Engineer: The binder covers a glycine-rich loop, the helix it leads into and part of a neighbouring helix on a GCN5 family acetyltransferase from Pseudomonadota.

The target sequence is: MSIVQIRTATEQEARDVGARLRCFNYAAIGEYESQPVWLVARNGQGEVVGGLNSYVMMQWLSINVLWVAEEARGAGLGSRLLIDAEARARELGAHSACLDTFEWQAAPFYARHGYAEFGRLQDFPVGSFRLYMSKKL

The starting design, an 86-residue minibinder, is: SDYFEALANALRAQGPDGEEFLAALERLREAYERGDREGAREALLDIMDFIDDEDFEDLIEHVFPDEEALQAFMQALYALYYEVNQ

Backbone model:
């Protein structure tokens, strides 16, 4: 007698499940890869004072992190990181970019760079919101 | 040109912060006209630092008549940034 059981997965089992979904997607749209666009900025002492973590997949740049240390302000580092990531994403075939950001973060900064809000989640966290923004490259 | 002069006048009207931003724009123009790539890059970084600053939002609202004008300015900055960092 065959019984389907649901249990908490290991990390490897979760990765394997993800791989199966990816195979299903490959059948629908062809093979694709997630290509990292990782940038760091270091000061003259070699310390990391800013960075950008993102990836290109399905012709979209997804920005996960953009951060600049307060002491590193004064050289346009946030704009430089964003612009460089977008340029690299275009080289990797991206036609658009997207990100999310919290209410207390820098939505006006992204808006100045041509990002527009297309959605938000209320009470994420409770009492605040999370914005989703996109830009055509 | 006439466009630059209109922008300069709007910036001068915003007091010390506007004059500082204008000074960076003038350094960029002068460096670019004489082929000084490093000077142009340095001026662009100063301009981008203004753009990064949250307190700059009020200055932008008074200098650019609408979002289209701001984005046209940003597109020009992007083009220059790509050029000087080749």
């Amino acid at each position: 007698m065959s019984i389907v059981q649901i249990r908490t997965a290991t990390e490897q089992e979760a990765r394997d499940v993800g791989a199966r979904l990816r195979c299903f997607n490959y059948a629908a749209i062809g093979e694709y890869e997630s290509q990292p666009v990782w940038l760091v900025a270091r000061n003259g002492q070699g310390e990391v004072v800013g960075g950008l973590n993102s990836y290109v997949m399905m012709q979209w740049l997804s920005i996960n992190v953009l951060w600049v240390a307060e002491e590193a302000r004064g050289a346009g580092l946030g704009s430089r990181l964003l612009i460089d990531a977008e340029a690299r994403a275009r080289e990797l075939g991206a036609h658009s970019a997207c990100l999310d950001t919290f209410e207390w973060q820098a939505a006006p900064f992204y808006a100045r760079h041509g990002y527009a809000e297309f959605g938000r989640l209320q009470d994420f966290p409770v009492g605040s919101f999370r914005l989703y923004m996109s830009k055509k490259l | 040109s006439d466009y630059f002069e209109a922008l300069a006048n709007a910036l001068r009207a915003q007091g010390p912060d506007g004059e500082e931003f204008l000074a960076a724009l003038e350094r960029l123009r002068e460096a670019y006209e004489r082929g000084d790539r490093e000077g142009a890059r340095e001026a662009l970084l100063d301009i981008m630092d203004f753009i990064d600053d949250e307190d700059f939002e009020d200055l932008i609202e008074h200098v650019f008549p609408d979002e289209e004008a701001l984005q046209a300015f940003m597109q020009a900055l992007y083009a220059l940034y790509y050029e000087v960092n080749q």

How should I read the outcomes?

Analyst: All structures and binding changes here are computed, with no measurement to confirm them. Each mutant is made from the best design so far and compared with it. Edits are always in the binder, which meets the target through its helices 3, 4 and 5.

Engineer: What does L45→Y do, in helix 3?

Analyst: It is predicted to bind far better, and we keep it. Like leucine, tyrosine rests on target A75 and R80, and a backbone hydrogen bond to G76 appears. Elsewhere, binder Y78 gains a hydrogen bond to target E86. The broad ring may cover the arginine's side chain more fully.

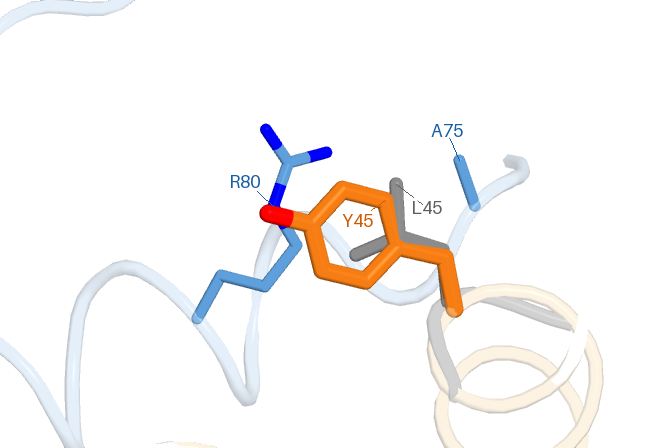
L45→Y beside target A75 and R80, with the old side chain gray, the new one orange and target residues blue. In every panel, a dashed line is a polar contact in that particular model; a bond that most other predictions lack is treated as absent in the text.

Engineer: And D52→S, further along that helix?

Analyst: This mutant is predicted to bind far worse. Aspartate hydrogen-bonds to the backbone of target L77, G78 and S79, and to the S79 side chain. They begin a helix, where exposed NH groups welcome a negative charge. Serine is shorter and neutral, which may be why no reliable complex emerges.

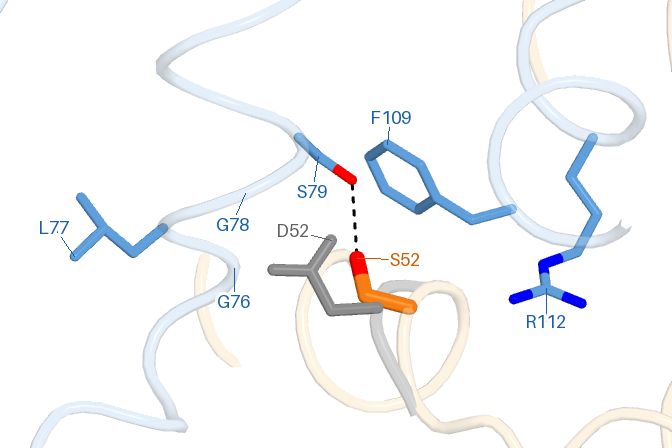
D52→S with target G76 to S79, F109 and R112.

Engineer: What about D52→G?

Analyst: Predicted binding is again far worse, with no dependable placement. Glycine offers those NH groups no side chain at all, and may also loosen the binder's helix. D52 stays.

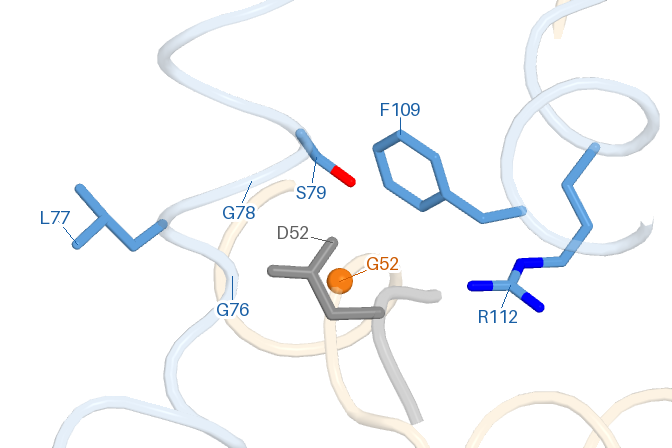
D52→G with target G76 to S79, F109 and R112.

Engineer: How does E57→D fare, in helix 4?

Analyst: It is predicted to bind better and is carried forward. The salt bridge to target R112 survives, while contact with P108 goes. Perhaps the shorter acid holds the bridge with less flexibility to give up, though the contacts alone don't explain the gain.

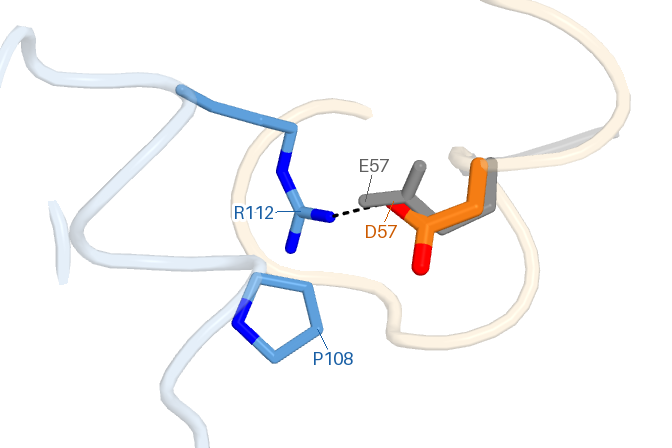
E57→D near target P108 and R112.

Engineer: Y78→K, in helix 5?

Analyst: The prediction is worse binding, so tyrosine remains. It lies against target I83 and H113 and hydrogen-bonds to E86, H113 and K135. Lysine retains only the I83 contact and brings its positive charge close to K135, where repulsion probably adds to the cost.

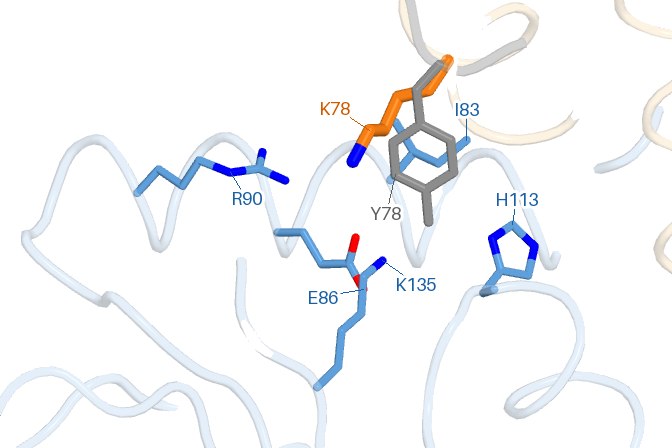
Y78→K among target I83, E86, R90, H113 and K135.

Engineer: What happens with Y45→Q/Y81→Q/Y82→W?

Analyst: Together they are predicted to bind far worse, and the binder finds no convincing position. Y81 had covered target R80, I83 and D84, hydrogen-bonding to D84, while Y82 met I83 and A87 and hydrogen-bonded to R90. Losing the rings at 45 and 81 and enlarging the one at 82 plausibly spoils the fit along this helix, but no edit can be singled out.

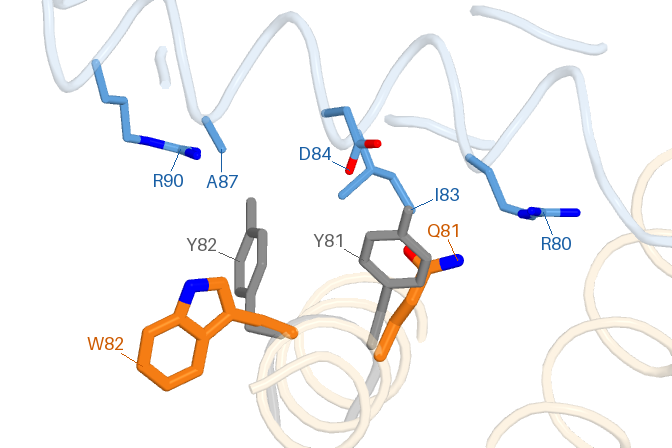
Y81→Q and Y82→W overlaid on the earlier design's pose, with target R80, I83, D84, A87 and R90.

Engineer: And I51→T/E54→Q/M74→Q/Y81→K?

Analyst: This set is also predicted to bind far worse, leaving the pose uncertain. Binder I51 and M74 had rested against target R112, and M74 against H113 too, while E54 had no lasting contact. Polar replacements may suit that patch poorly, and lysine at 81 would sit near target R80. Their separate costs are unknown.

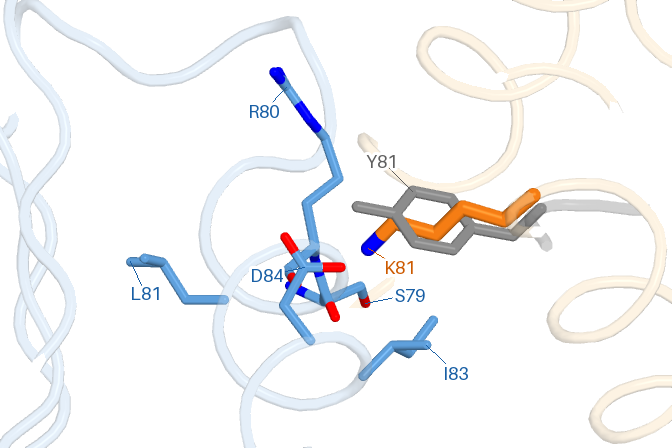
Y81→K overlaid on the earlier design's pose, with target S79, R80, L81, I83 and D84.

Engineer: What about Y45→H/I51→Q/D57→Q/Y82→Q?

Analyst: Far worse binding is predicted, without a trustworthy complex. The edits remove the charge paired with target R112, make its nonpolar neighbour at binder 51 polar, and replace tyrosines at both ends of the target's longer helix. Any of these could contribute.

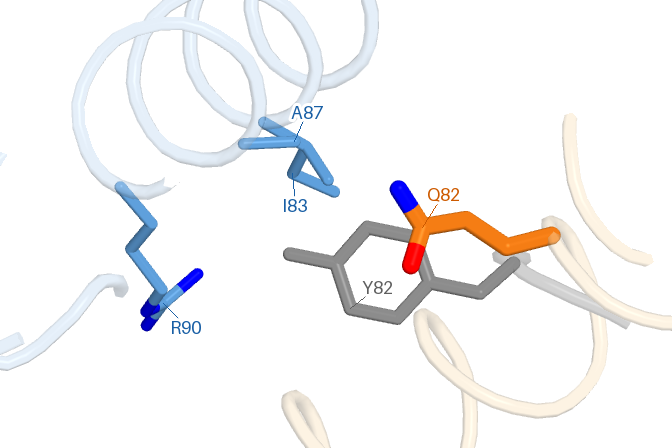
Y82→Q overlaid on the earlier design's pose, with target I83, A87 and R90.

Engineer: How about Y3→F/I60→F/E67→Q?

Analyst: This mutant is predicted to bind better and becomes the best design so far. F60 lies against target R112 as isoleucine did, and an aromatic ring can suit arginine's flat, charged end. Q67 hydrogen-bonds to the backbone of target A111, which glutamate only brushed, and binder D57 now reaches P108. Position 3, in helix 1, has no steady contact either way. The gain belongs to the set.

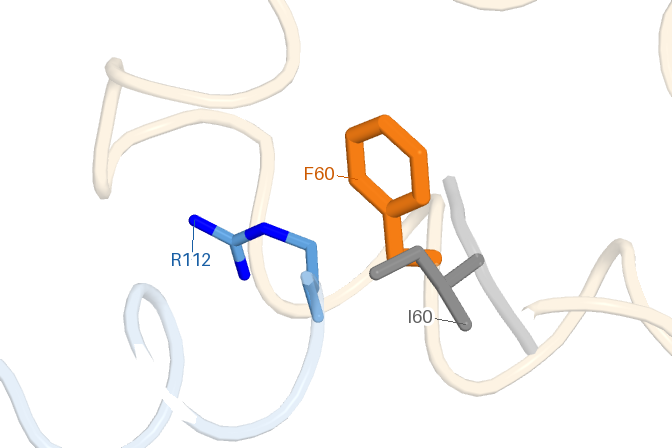
I60→F beside target R112.

Engineer: Next, M48→L/I51→V/H62→N/Q75→E?

Analyst: Predicted binding is better, and all four edits are retained. L48 meets target S79 and I83, where methionine met S79 and R80. V51 keeps the backbone hydrogen bond to R112 and the contact with H113, but no longer leans on R112. Positions 62 and 75 make no lasting contact. Binder D49 gains a hydrogen bond to the target's G76 backbone, so the more compact side chains may let helix 3 settle against the loop.

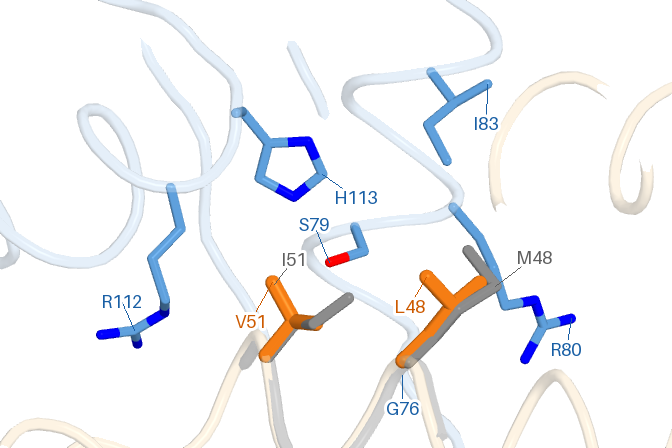
I51→V and M48→L with target G76, S79, R80, I83, R112 and H113.

Engineer: What does Q67→E do on its own?

Analyst: It is predicted to bind about the same, so Q67 stays. Glutamate loses the hydrogen bond to target A111 and merely grazes it. That bond seems to add little, which suggests the earlier gain owed more to the edits that accompanied E67→Q.

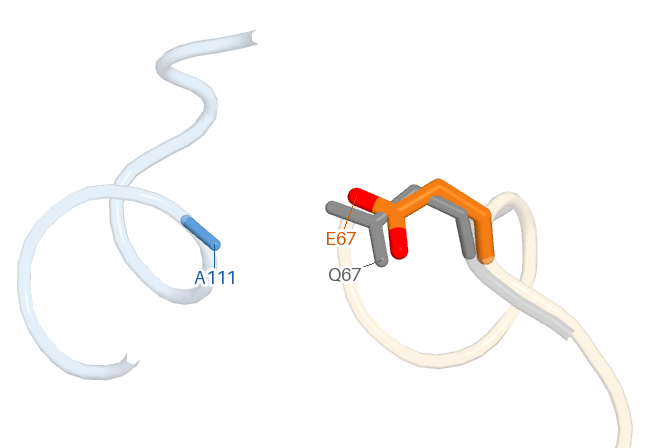
Q67→E beside target A111.

Engineer: And Y81→I?

Analyst: That mutant is predicted to bind worse and is set aside. Isoleucine gives up target R80 and D84, including the hydrogen bond, and scarcely reaches I83. Binder Y82 also loses contact with target A87. Being nonpolar appears insufficient here without tyrosine's reach.

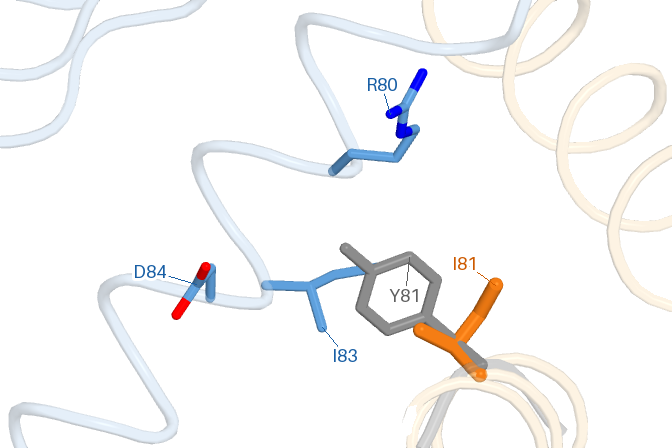
Y81→I with target R80, I83 and D84.

Engineer: What about D52→N?

Analyst: It is predicted to bind far worse, despite the similar shape. Asparagine still hydrogen-bonds to target G78 and S79 and adds contact with F109, but loses the bond to L77. Binder M74 also slips off target R112. So large a drop with so much retained suggests that the negative charge itself matters.

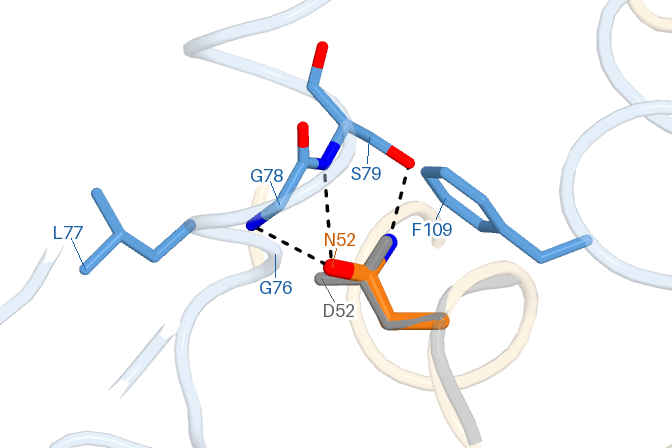
D52→N with target G76 to S79 and F109.

Engineer: And D52→L?

Analyst: Here too, predicted binding is far worse. Leucine touches only target F109, and all of aspartate's hydrogen bonds vanish. Binder Y45 and L48 pick up backbone hydrogen bonds, but these apparently cannot make up for leaving the helix's NH groups without their acidic partner.

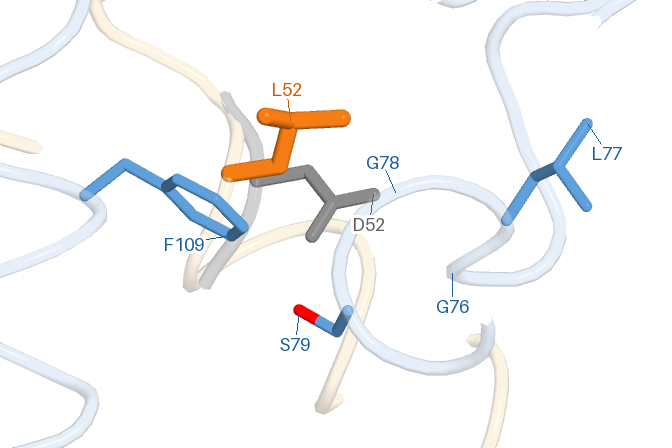
D52→L with target G76 to S79 and F109.

Engineer: How does L48→N/D52→S/L70→Y do?

Analyst: It is predicted to bind far worse, with no settled arrangement. L48 had covered target S79 and I83, and L70 had lain against R112. D52→S did this much damage alone in an earlier design, so we learn little about the other edits.

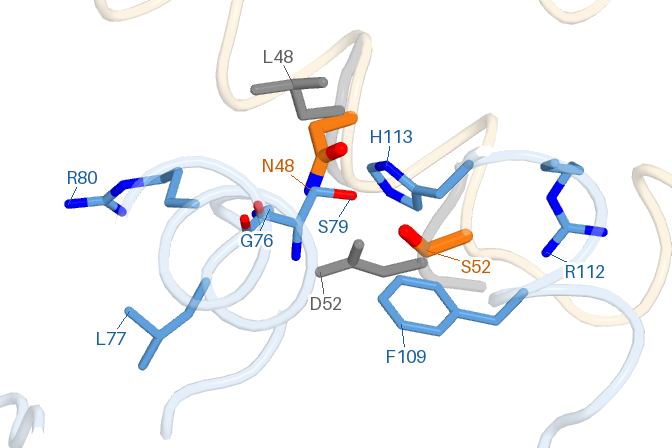
D52→S and L48→N overlaid on the earlier design's pose, with target G76, L77, S79, R80, F109, R112 and H113.

Engineer: Y45→S/D52→K/D57→R/Q67→L?

Analyst: The prediction is far worse binding, and no credible complex forms. Positive charges replace the acids facing the target's helix start and R112, and both sites would be expected to repel them. The ring on target R80 and the amide bonded to A111 also go, so the blame cannot be divided.

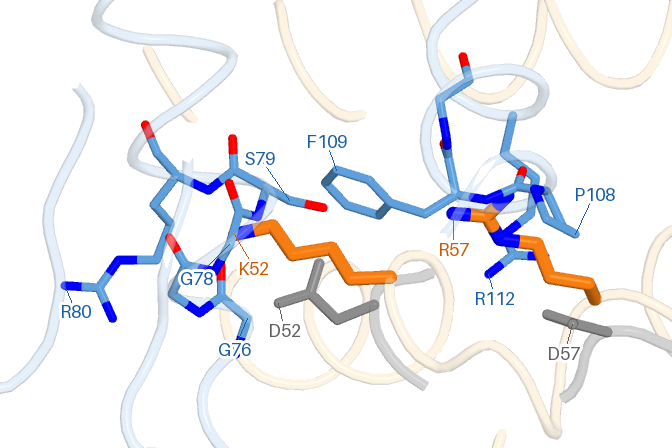
D52→K and D57→R overlaid on the earlier design's pose, with target G76 to R80, P108 to Y110 and R112.

Engineer: And D57→S/Y78→S/Y81→F?

Analyst: This combination is predicted to bind far worse. S57 has only a hydrogen bond to target R112 in place of the salt bridge. S78 hardly reaches I83 and loses the bonds to E86, H113 and K135. F81 still covers R80 and I83 but, lacking a hydroxyl, loses D84. Binder Y82 also drops its bond to target R90. These losses probably add up.

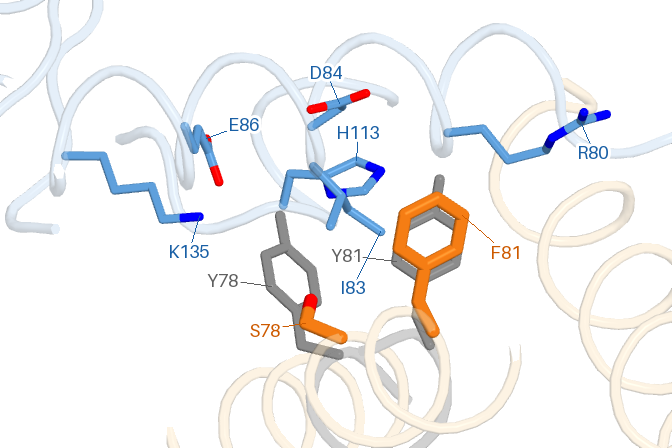
Y81→F and Y78→S with target R80, I83, D84, E86, H113 and K135.

Engineer: Which design comes out best overall?

Analyst: The one carrying Y3→F/L45→Y/M48→L/I51→V/E57→D/I60→F/H62→N/E67→Q/Q75→E. It is predicted to bind far better than the start, with a confidently modelled interface.

Its sequence is: SDFFEALANALRAQGPDGEEFLAALERLREAYERGDREGAREALYDILDFVDDEDFDDLFENVFPDQEALQAFMEALYALYYEVNQ

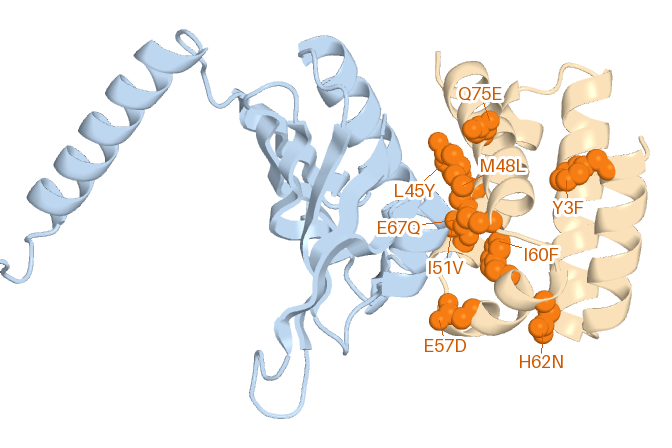
The final complex, with the target pale blue, the binder pale orange and side chains that differ from the start as orange spheres.

Engineer: So what does this target want from a binder?

Analyst: Above all, the predictions favor aspartate at binder 52, capping the helix that starts at target L77, with binder D49 bonded to the preceding loop. They favor tyrosine at 45 against target R80, and at 78 and 81, where rings cover target I83 and hydroxyls can reach polar partners. Binder Y82 extends that row, though it is never changed alone.

At target R112, they favor an acid at binder 57, aspartate over glutamate, with nonpolar support from binder 60, 70 and 74. Binder F60, L48 and V51 have support only as parts of sets, and 67 accepts glutamine or glutamate.

They argue against removing the charge at 52, even with asparagine, placing lysine at 78 near target K135, or trading the interface tyrosines for shorter side chains.